Substitutions in an antibody Fv designed against a LuxR family regulator

The target is a LuxR family transcriptional regulator from Pontibacter, possibly one domain of it: MTFFMKANLQILSWRECSMIAYLADGYTNKQIGEKFNLSEDDVQEYLQKMMKKKGFNHSYQLISWAYLDGVLK

The starting Fv, numbered sequentially along its heavy (H:) and light (L:) chains: VH: QVQLVQSGAEVKKPGASVKVSCKASGYTFTDYFISWVRQAPGQGIEWMGWILPGRGHTNYAQKVQGRVTMTTDRSTSTAYMDLRSLRSDDTAVYYCARTTYDSGSDGSGDYPLGVWGQGTTVTVSS VL: DVVMTQSPLSLPVTLGQPASISCRSSQSLLDDDGINLLNWFQQRPGQSPRRLIYKASNRASGVPDRFSGSGSGTDFTLKISRVEAEDVGFYYCMQGLWLPLTFGGGTKVEIK

Structure prediction before any mutation:
Amino acid sequence: MTFFMKANLQILSWRECSMIAYLADGYTNKQIGEKFNLSEDDVQEYLQKMMKKKGFNHSYQLISWAYLDGVLK
Amino acid sequence: QVQLVQSGAEVKKPGASVKVSCKASGYTFTDYFISWVRQAPGQGIEWMGWILPGRGHTNYAQKVQGRVTMTTDRSTSTAYMDLRSLRSDDTAVYYCARTTYDSGSDGSGDYPLGVWGQGTTVTVSS
Amino acid sequence: DVVMTQSPLSLPVTLGQPASISCRSSQSLLDDDGINLLNWFQQRPGQSPRRLIYKASNRASGVPDRFSGSGSGTDFTLKISRVEAEDVGFYYCMQGLWLPLTFGGGTKVEIK
Repeated sequence: MTFFMKANLQILSWRECSMIAYLADGYTNKQIGEKFNLSEDDVQEYLQKMMKKKGFNHSYQLISWAYLDGVLK
Repeated sequence: QVQLVQSGAEVKKPGASVKVSCKASGYTFTDYFISWVRQAPGQGIEWMGWILPGRGHTNYAQKVQGRVTMTTDRSTSTAYMDLRSLRSDDTAVYYCARTTYDSGSDGSGDYPLGVWGQGTTVTVSS
Repeated sequence: DVVMTQSPLSLPVTLGQPASISCRSSQSLLDDDGINLLNWFQQRPGQSPRRLIYKASNRASGVPDRFSGSGSGTDFTLKISRVEAEDVGFYYCMQGLWLPLTFGGGTKVEIK
């Protein structure tokens, strides 16, 4: 399962990258949901899925990873 | 209504740089990504990257990584794309485009290239 | 990168007749919610591209109902039920799921 998910991360999802960028810019889950026409709970679920794939416990680890890995600049 | 107005045509020599502007109006500039794409004469369309205004988070297409810088000026609601070390195969029409939200639809309106600027022709010739 | 392959490259059509354009992606365009993030654009001569179809089958605002999109996963089709003179130009598919965003090579629609 984890290897399967890593293979997909060589081709970065538009939604994943943009959600992390909004988080990094200080947007709340509700505000992010407004951009994607998703509920606050749906956004939280997407973020939880991303954290689980990376073995992270907090969303700030997603932001840190994105800059260290070169996903965001 | 949302509008993106780009700077005028440019003629450059190989090795030079070009900076294309894209002035946005009709929406909150910092809330939406601006993408840059280009279209070489008689050829298809290539996505170059995007920027989220505000703190300026970017993602660049690998093909132009290292030669492109995308920036914004929030005070003028203007996005910029700076392409360096120009080559003849950089000759293209360059477009800015904003993510749109299709109001009144089924609610899943995250659409990365919904509104386009008019295009800026960049010609690179020796 | 996700490769987008369009066919045909050139499509001469008779006014009032249907037209069909195919687009195939090298990877599935279904997102986690089962939504196909495939887009179609029209580019008339001398103009910037304009949005026709998003999420494979939804018409963008202001697009005539003679345009329709279908398909799922890796295979998609744009149809024009009755081609009109103003439909001349290039048509591009684009996948919006994976970065970098990638376009098909385009299909030139012209009146024969």

Every structure and outcome here reflects how a prediction model sees the interface, and none comes from an experiment.

The first trial changes H:threonine 30 to leucine and L:leucine 99 to arginine, and ranks far worse than the starting design. Originally, the H:Thr30 backbone hydrogen bonds to target Tyr27, and L:Leu99 lies against target Trp14 and Cys17 (unprefixed residues are always the target's). The variant cannot be placed reliably, so its contacts are unknown. A charge on that nonpolar patch is a plausible culprit, but the two substitutions are not separated.

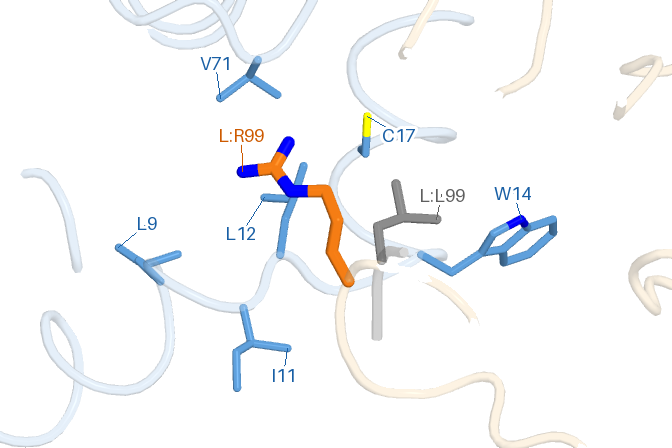
L:leucine 99 to arginine, overlaid on the earlier pose near Trp14 and Cys17, with the old side chain gray, the new one orange and target residues blue. These views use one predicted model apiece and draw its polar contacts as dashes; some don't hold up in repeat predictions, and the text doesn't count them.

Changing H:leucine 52 to methionine and L:leucine 99 to phenylalanine scores far below the parent sequence, the best design so far. H:Leu52 normally rests on Ala21, Tyr22 and Asp25, and L:Leu99 on Trp14 and Cys17. Again, no trustworthy arrangement of the complex emerges. Both replacements are hydrophobic, which suggests that at least one site is sensitive to shape.

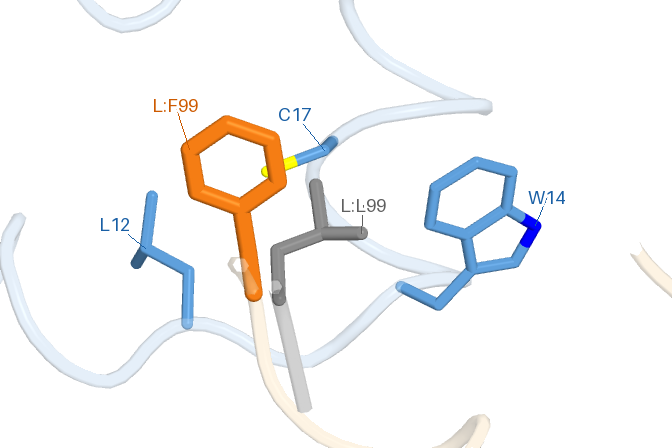
L:leucine 99 to phenylalanine, with target Leu12, Trp14 and Cys17.

The substitution of H:histidine 57 to serine is predicted to be neutral, and the parent sequence stays. The histidine ring covers Ala21, Ala24 and Asp25 and hydrogen bonds to Tyr67. Serine gives up the packing but keeps the hydrogen bond, while H:Tyr60 gains contact with Lys73. Perhaps the polar link matters more than the ring, or the new contact compensates.

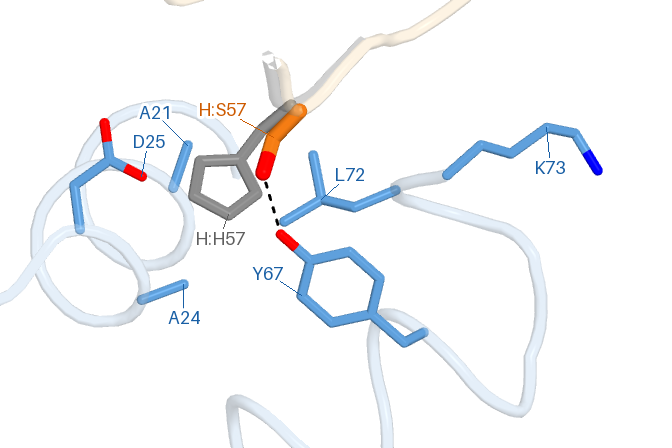
H:histidine 57 to serine, with target Ala24, Asp25 and Tyr67.

Next, H:threonine 99 to aspartate with L:leucine 101 to glutamine ranks better, and both are carried forward. Each position touches Trp14 before and after. Elsewhere, H:His57 gains a hydrogen bond to the Ala24 backbone, and L:Asp31 forms a salt bridge with Arg15. Polar side chains can evidently border this tryptophan in the model. The benefit may come from a small resettling of the interface, though neither substitution can be credited alone.

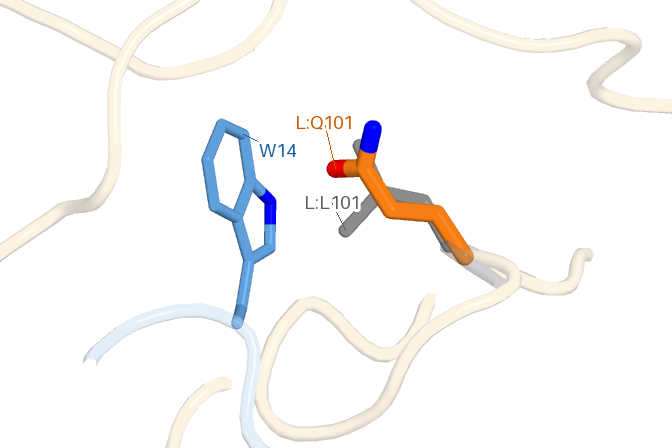
L:leucine 101 to glutamine, with target Trp14.

Taking H:tyrosine 101 to lysine scores below the new parent sequence. The tyrosine, in CDR-H3, lies against Trp14 and Arg15, whereas lysine finds no lasting partner. H:Asp102 picks up Phe36, but the H:Asp31 backbone loses its hydrogen bond to Lys35. A flexible cation is probably a poor stand-in for a flat ring, especially beside an arginine.

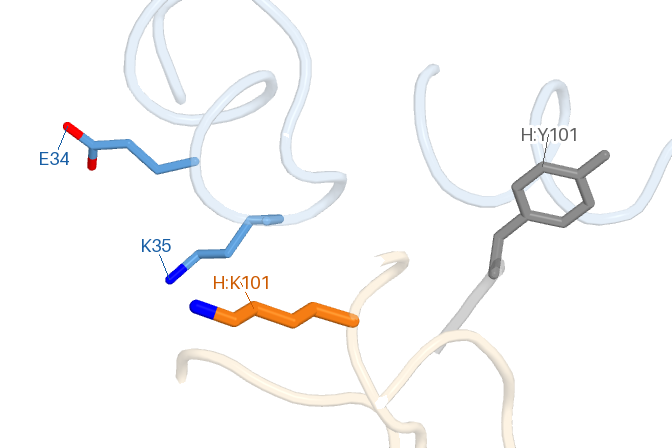
H:tyrosine 101 to lysine, with the earlier binder overlaid on the new pose near target Glu34 and Lys35.

The change of H:aspartate 99 to tryptophan is predicted to be strongly deleterious. The new ring still meets Trp14, but hydrogen bonds disappear between the H:Asp31 backbone and Lys35, and between H:Thr58 and the Lys73 backbone. Since threonine and aspartate both fit here, the likely problem is bulk: a large side chain near the centre could displace the target enough to break contacts at the edges.

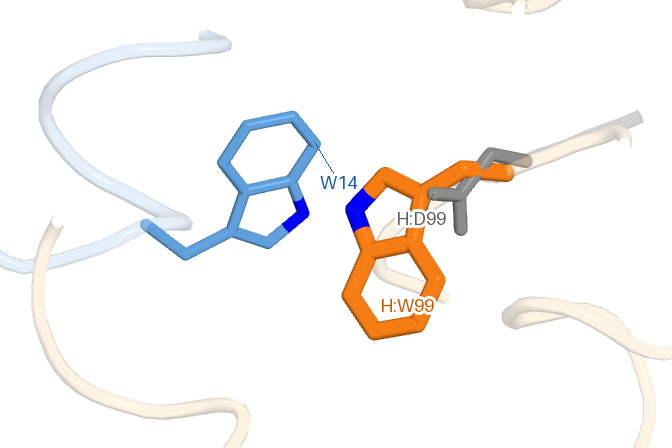
H:aspartate 99 to tryptophan, with target Trp14.

With H:tyrosine 101 to methionine, the design ranks worse. Methionine keeps Arg15 but trades Trp14 for Met19 and Phe36. The H:Thr100 backbone gains a hydrogen bond to Trp14, while H:Asp31 loses its bond to Lys35 and L:Asp31 its salt bridge with Arg15. Hydrophobic contact in the neighbourhood apparently does not replace an aromatic ring against Trp14 and Arg15.

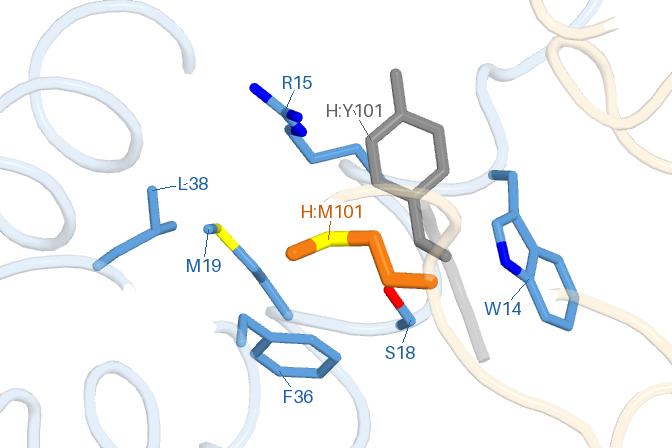
H:tyrosine 101 to methionine, with target Trp14, Arg15, Met19 and Phe36.

Pairing H:glycine 54 to aspartate with H:tyrosine 101 to histidine is predicted to be deleterious. Where glycine only grazes Asp25, aspartate hydrogen bonds to Tyr22, and histidine leaves Trp14 and Arg15 for Ile11 and Ser13. H:Arg55 gains a salt bridge with Asp25, and L:Gln27 a hydrogen bond to Asn8. However, H:Thr30 and H:Asp31 lose their backbone hydrogen bonds, and H:Phe33 leaves Ala21. This looks like a shifted pose that costs CDR-H1 its hold, and either substitution could be responsible.

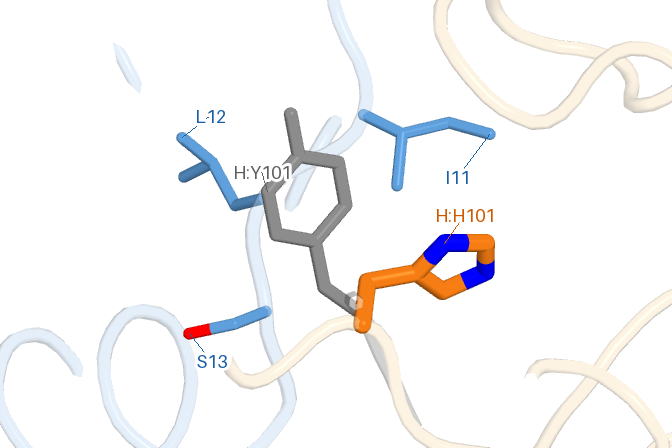
H:tyrosine 101 to histidine, with the earlier binder overlaid on the new pose near target Ile11, Leu12 and Ser13.

The substitution of H:threonine 100 to isoleucine scores above the parent sequence and is kept. Threonine only brushes Trp14 and Tyr22; isoleucine does the same and just reaches Lys35. Such light contacts do not really explain the gain. Isoleucine preserves beta branching while removing a hydroxyl, so it may support the loop's shape and better suit its aromatic neighbours.

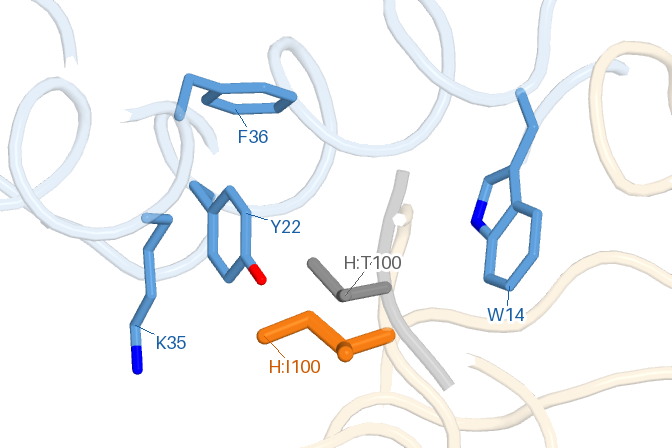
H:threonine 100 to isoleucine, with target Trp14, Tyr22 and Lys35.

Together, H:leucine 52 to lysine and H:isoleucine 100 to phenylalanine rank far worse. Leucine sits on Ala21 and Tyr22, whereas lysine lies along Tyr22 and Tyr27 and forms a salt bridge with Asp25. Phenylalanine turns glancing contacts with Tyr22 and Lys35 into real packing. Yet H:Asp31 exchanges its Lys35 hydrogen bond for bonds to Tyr22 and Tyr27, and H:Thr58 loses one to the Lys73 backbone. One or both larger side chains may win local contacts at the expense of the overall fit.

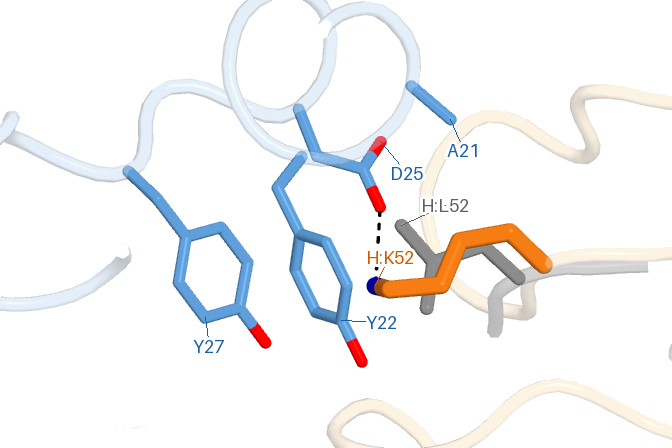
H:leucine 52 to lysine, with target Ala21, Tyr22, Asp25 and Tyr27.

Changing H:serine 105 to asparagine and L:leucine 97 to arginine is predicted to be beneficial, and both join the parent sequence. Serine has no consistent target contact, and asparagine merely skims Glu34. Position L:97 hydrogen bonds to Trp14 backbone to backbone with either side chain. The contacts leave the improvement unexplained, and do not show which substitution supplies it.

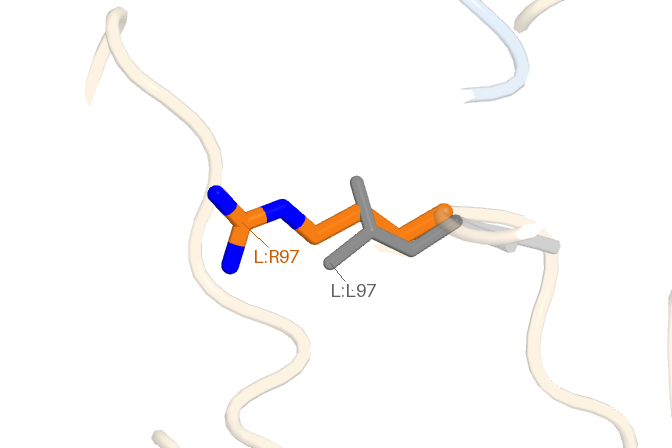
L:leucine 97 to arginine, with no target residue near enough to draw.

A trial of H:histidine 57 to lysine with L:arginine 97 to methionine scores far below the parent sequence. Methionine retains the backbone bond to Trp14. Lysine, however, touches only Ala24, giving up histidine's hydrogen bonds to Tyr67 and the backbones of Ala24 and Asp25. H:Asp31 and H:Ser103 also lose their hydrogen bonds to Lys35. The contacts point toward H:57, where the tolerated serine keeps the Tyr67 bond, although methionine may contribute.

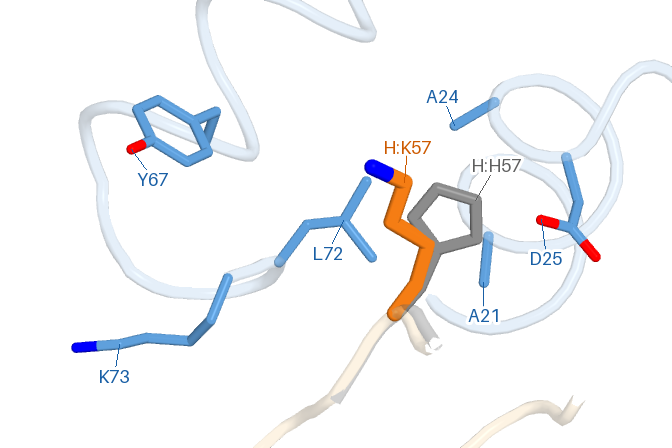
H:histidine 57 to lysine, with target Ala24, Asp25 and Tyr67.

On its own, H:tyrosine 101 to asparagine ranks far worse. Tyrosine now contacts Trp14, Arg15 and Phe36, and so does asparagine, while the H:Asp31 backbone switches from Lys35 to Tyr22. The unchanged partners cannot account for so large a drop. Presumably a small amide covers them less well than a broad ring, consistent with lysine and methionine also falling short.

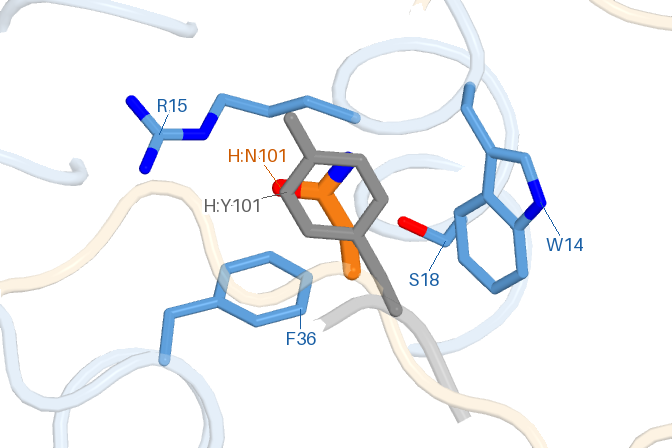
H:tyrosine 101 to asparagine, with target Trp14, Arg15 and Phe36.

The combination of H:isoleucine 100 to glycine and L:glutamine 101 to histidine is predicted to be strongly deleterious. Glycine still grazes Trp14 but no longer reaches Tyr22 or Lys35, and histidine meets Trp14 as glutamine does. Around them, H:Trp50 leaves Trp14 for Ala21, H:Tyr101 loses Arg15, and the H:Asp31 backbone again switches to Tyr22. Glycine may loosen CDR-H3, or the rigid histidine may disturb the pocket around Trp14.

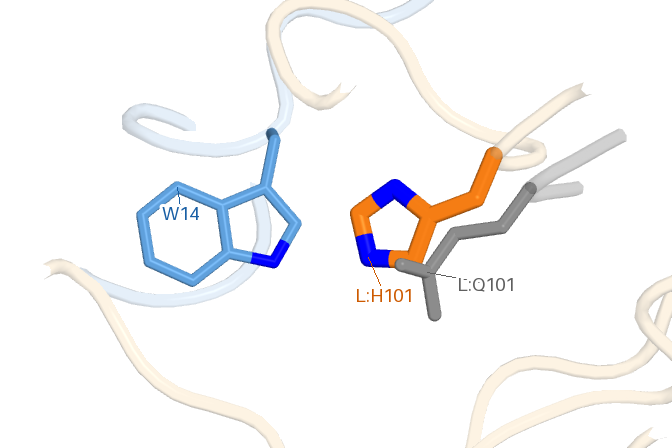
L:glutamine 101 to histidine, with target Trp14.

Changing H:proline 53 to histidine and H:histidine 57 to phenylalanine scores far below the parent sequence. Position H:53 stays at the fringe of Asp25. Phenylalanine nestles against Ala24, Asp25, Tyr67 and Leu72, but its ring cannot make histidine's hydrogen bonds. Bonds from H:Asp31 and H:Ser103 to Lys35, and one from H:Thr58 to Lys73, also go. Losing the Tyr67 bond fits the other results at H:57, although removing proline could also reshape CDR-H2.

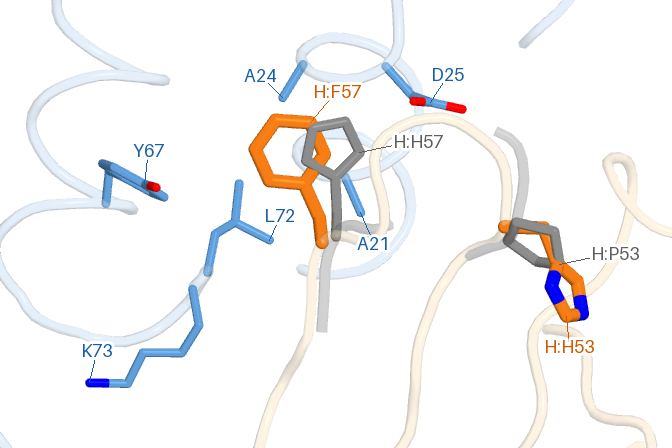
H:histidine 57 to phenylalanine and H:proline 53 to histidine, with target Ala24, Asp25, Tyr67 and Leu72.

The best design overall carries H:Asp99, H:Ile100, H:Asn105, L:Arg97 and L:Gln101. It ranks far better than the start, and its interface is predicted with moderate confidence.

Its sequence is: VH: QVQLVQSGAEVKKPGASVKVSCKASGYTFTDYFISWVRQAPGQGIEWMGWILPGRGHTNYAQKVQGRVTMTTDRSTSTAYMDLRSLRSDDTAVYYCARDIYDSGNDGSGDYPLGVWGQGTTVTVSS VL: DVVMTQSPLSLPVTLGQPASISCRSSQSLLDDDGINLLNWFQQRPGQSPRRLIYKASNRASGVPDRFSGSGSGTDFTLKISRVEAEDVGFYYCMQGRWLPQTFGGGTKVEIK

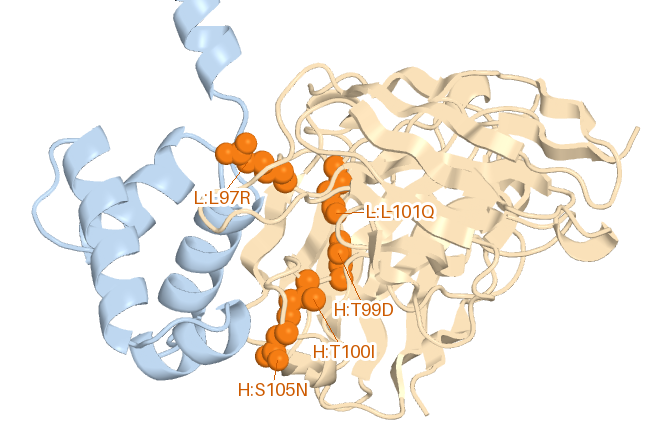
The whole final complex, with the target pale blue, the binder pale orange and side chains that differ from the start as orange spheres.

The predictions favor a binder that encloses target Trp14 without crowding it. H:Phe33, H:Trp50, H:Tyr101 and L:Leu99 supply aromatic and aliphatic walls, L:Gln101 lies alongside, and the backbones of L:97 and L:99 pair with those of Trp14 and Leu12. Tyrosine at H:101 outranks every replacement tried. Nearby, the preference is for a small residue at H:99 and isoleucine at H:100, with leucine retained at H:52 against Ala21 and Tyr22.

Around this core, the favored contacts are polar: L:Asp31 and L:Asp33 facing Arg15, and a side chain at H:57, such as histidine or serine, that hydrogen bonds to Tyr67. The H:Asp31 backbone bond to Lys35 repeatedly vanishes in lower-ranked variants, though it may simply report on the overall fit. The predictions argue against bulk at H:99 and against replacing H:Tyr101. More tentatively, because those substitutions come in pairs, they also disfavor replacing the leucines at H:52 and L:99, putting lysine or phenylalanine at H:57, and putting glycine or phenylalanine at H:100.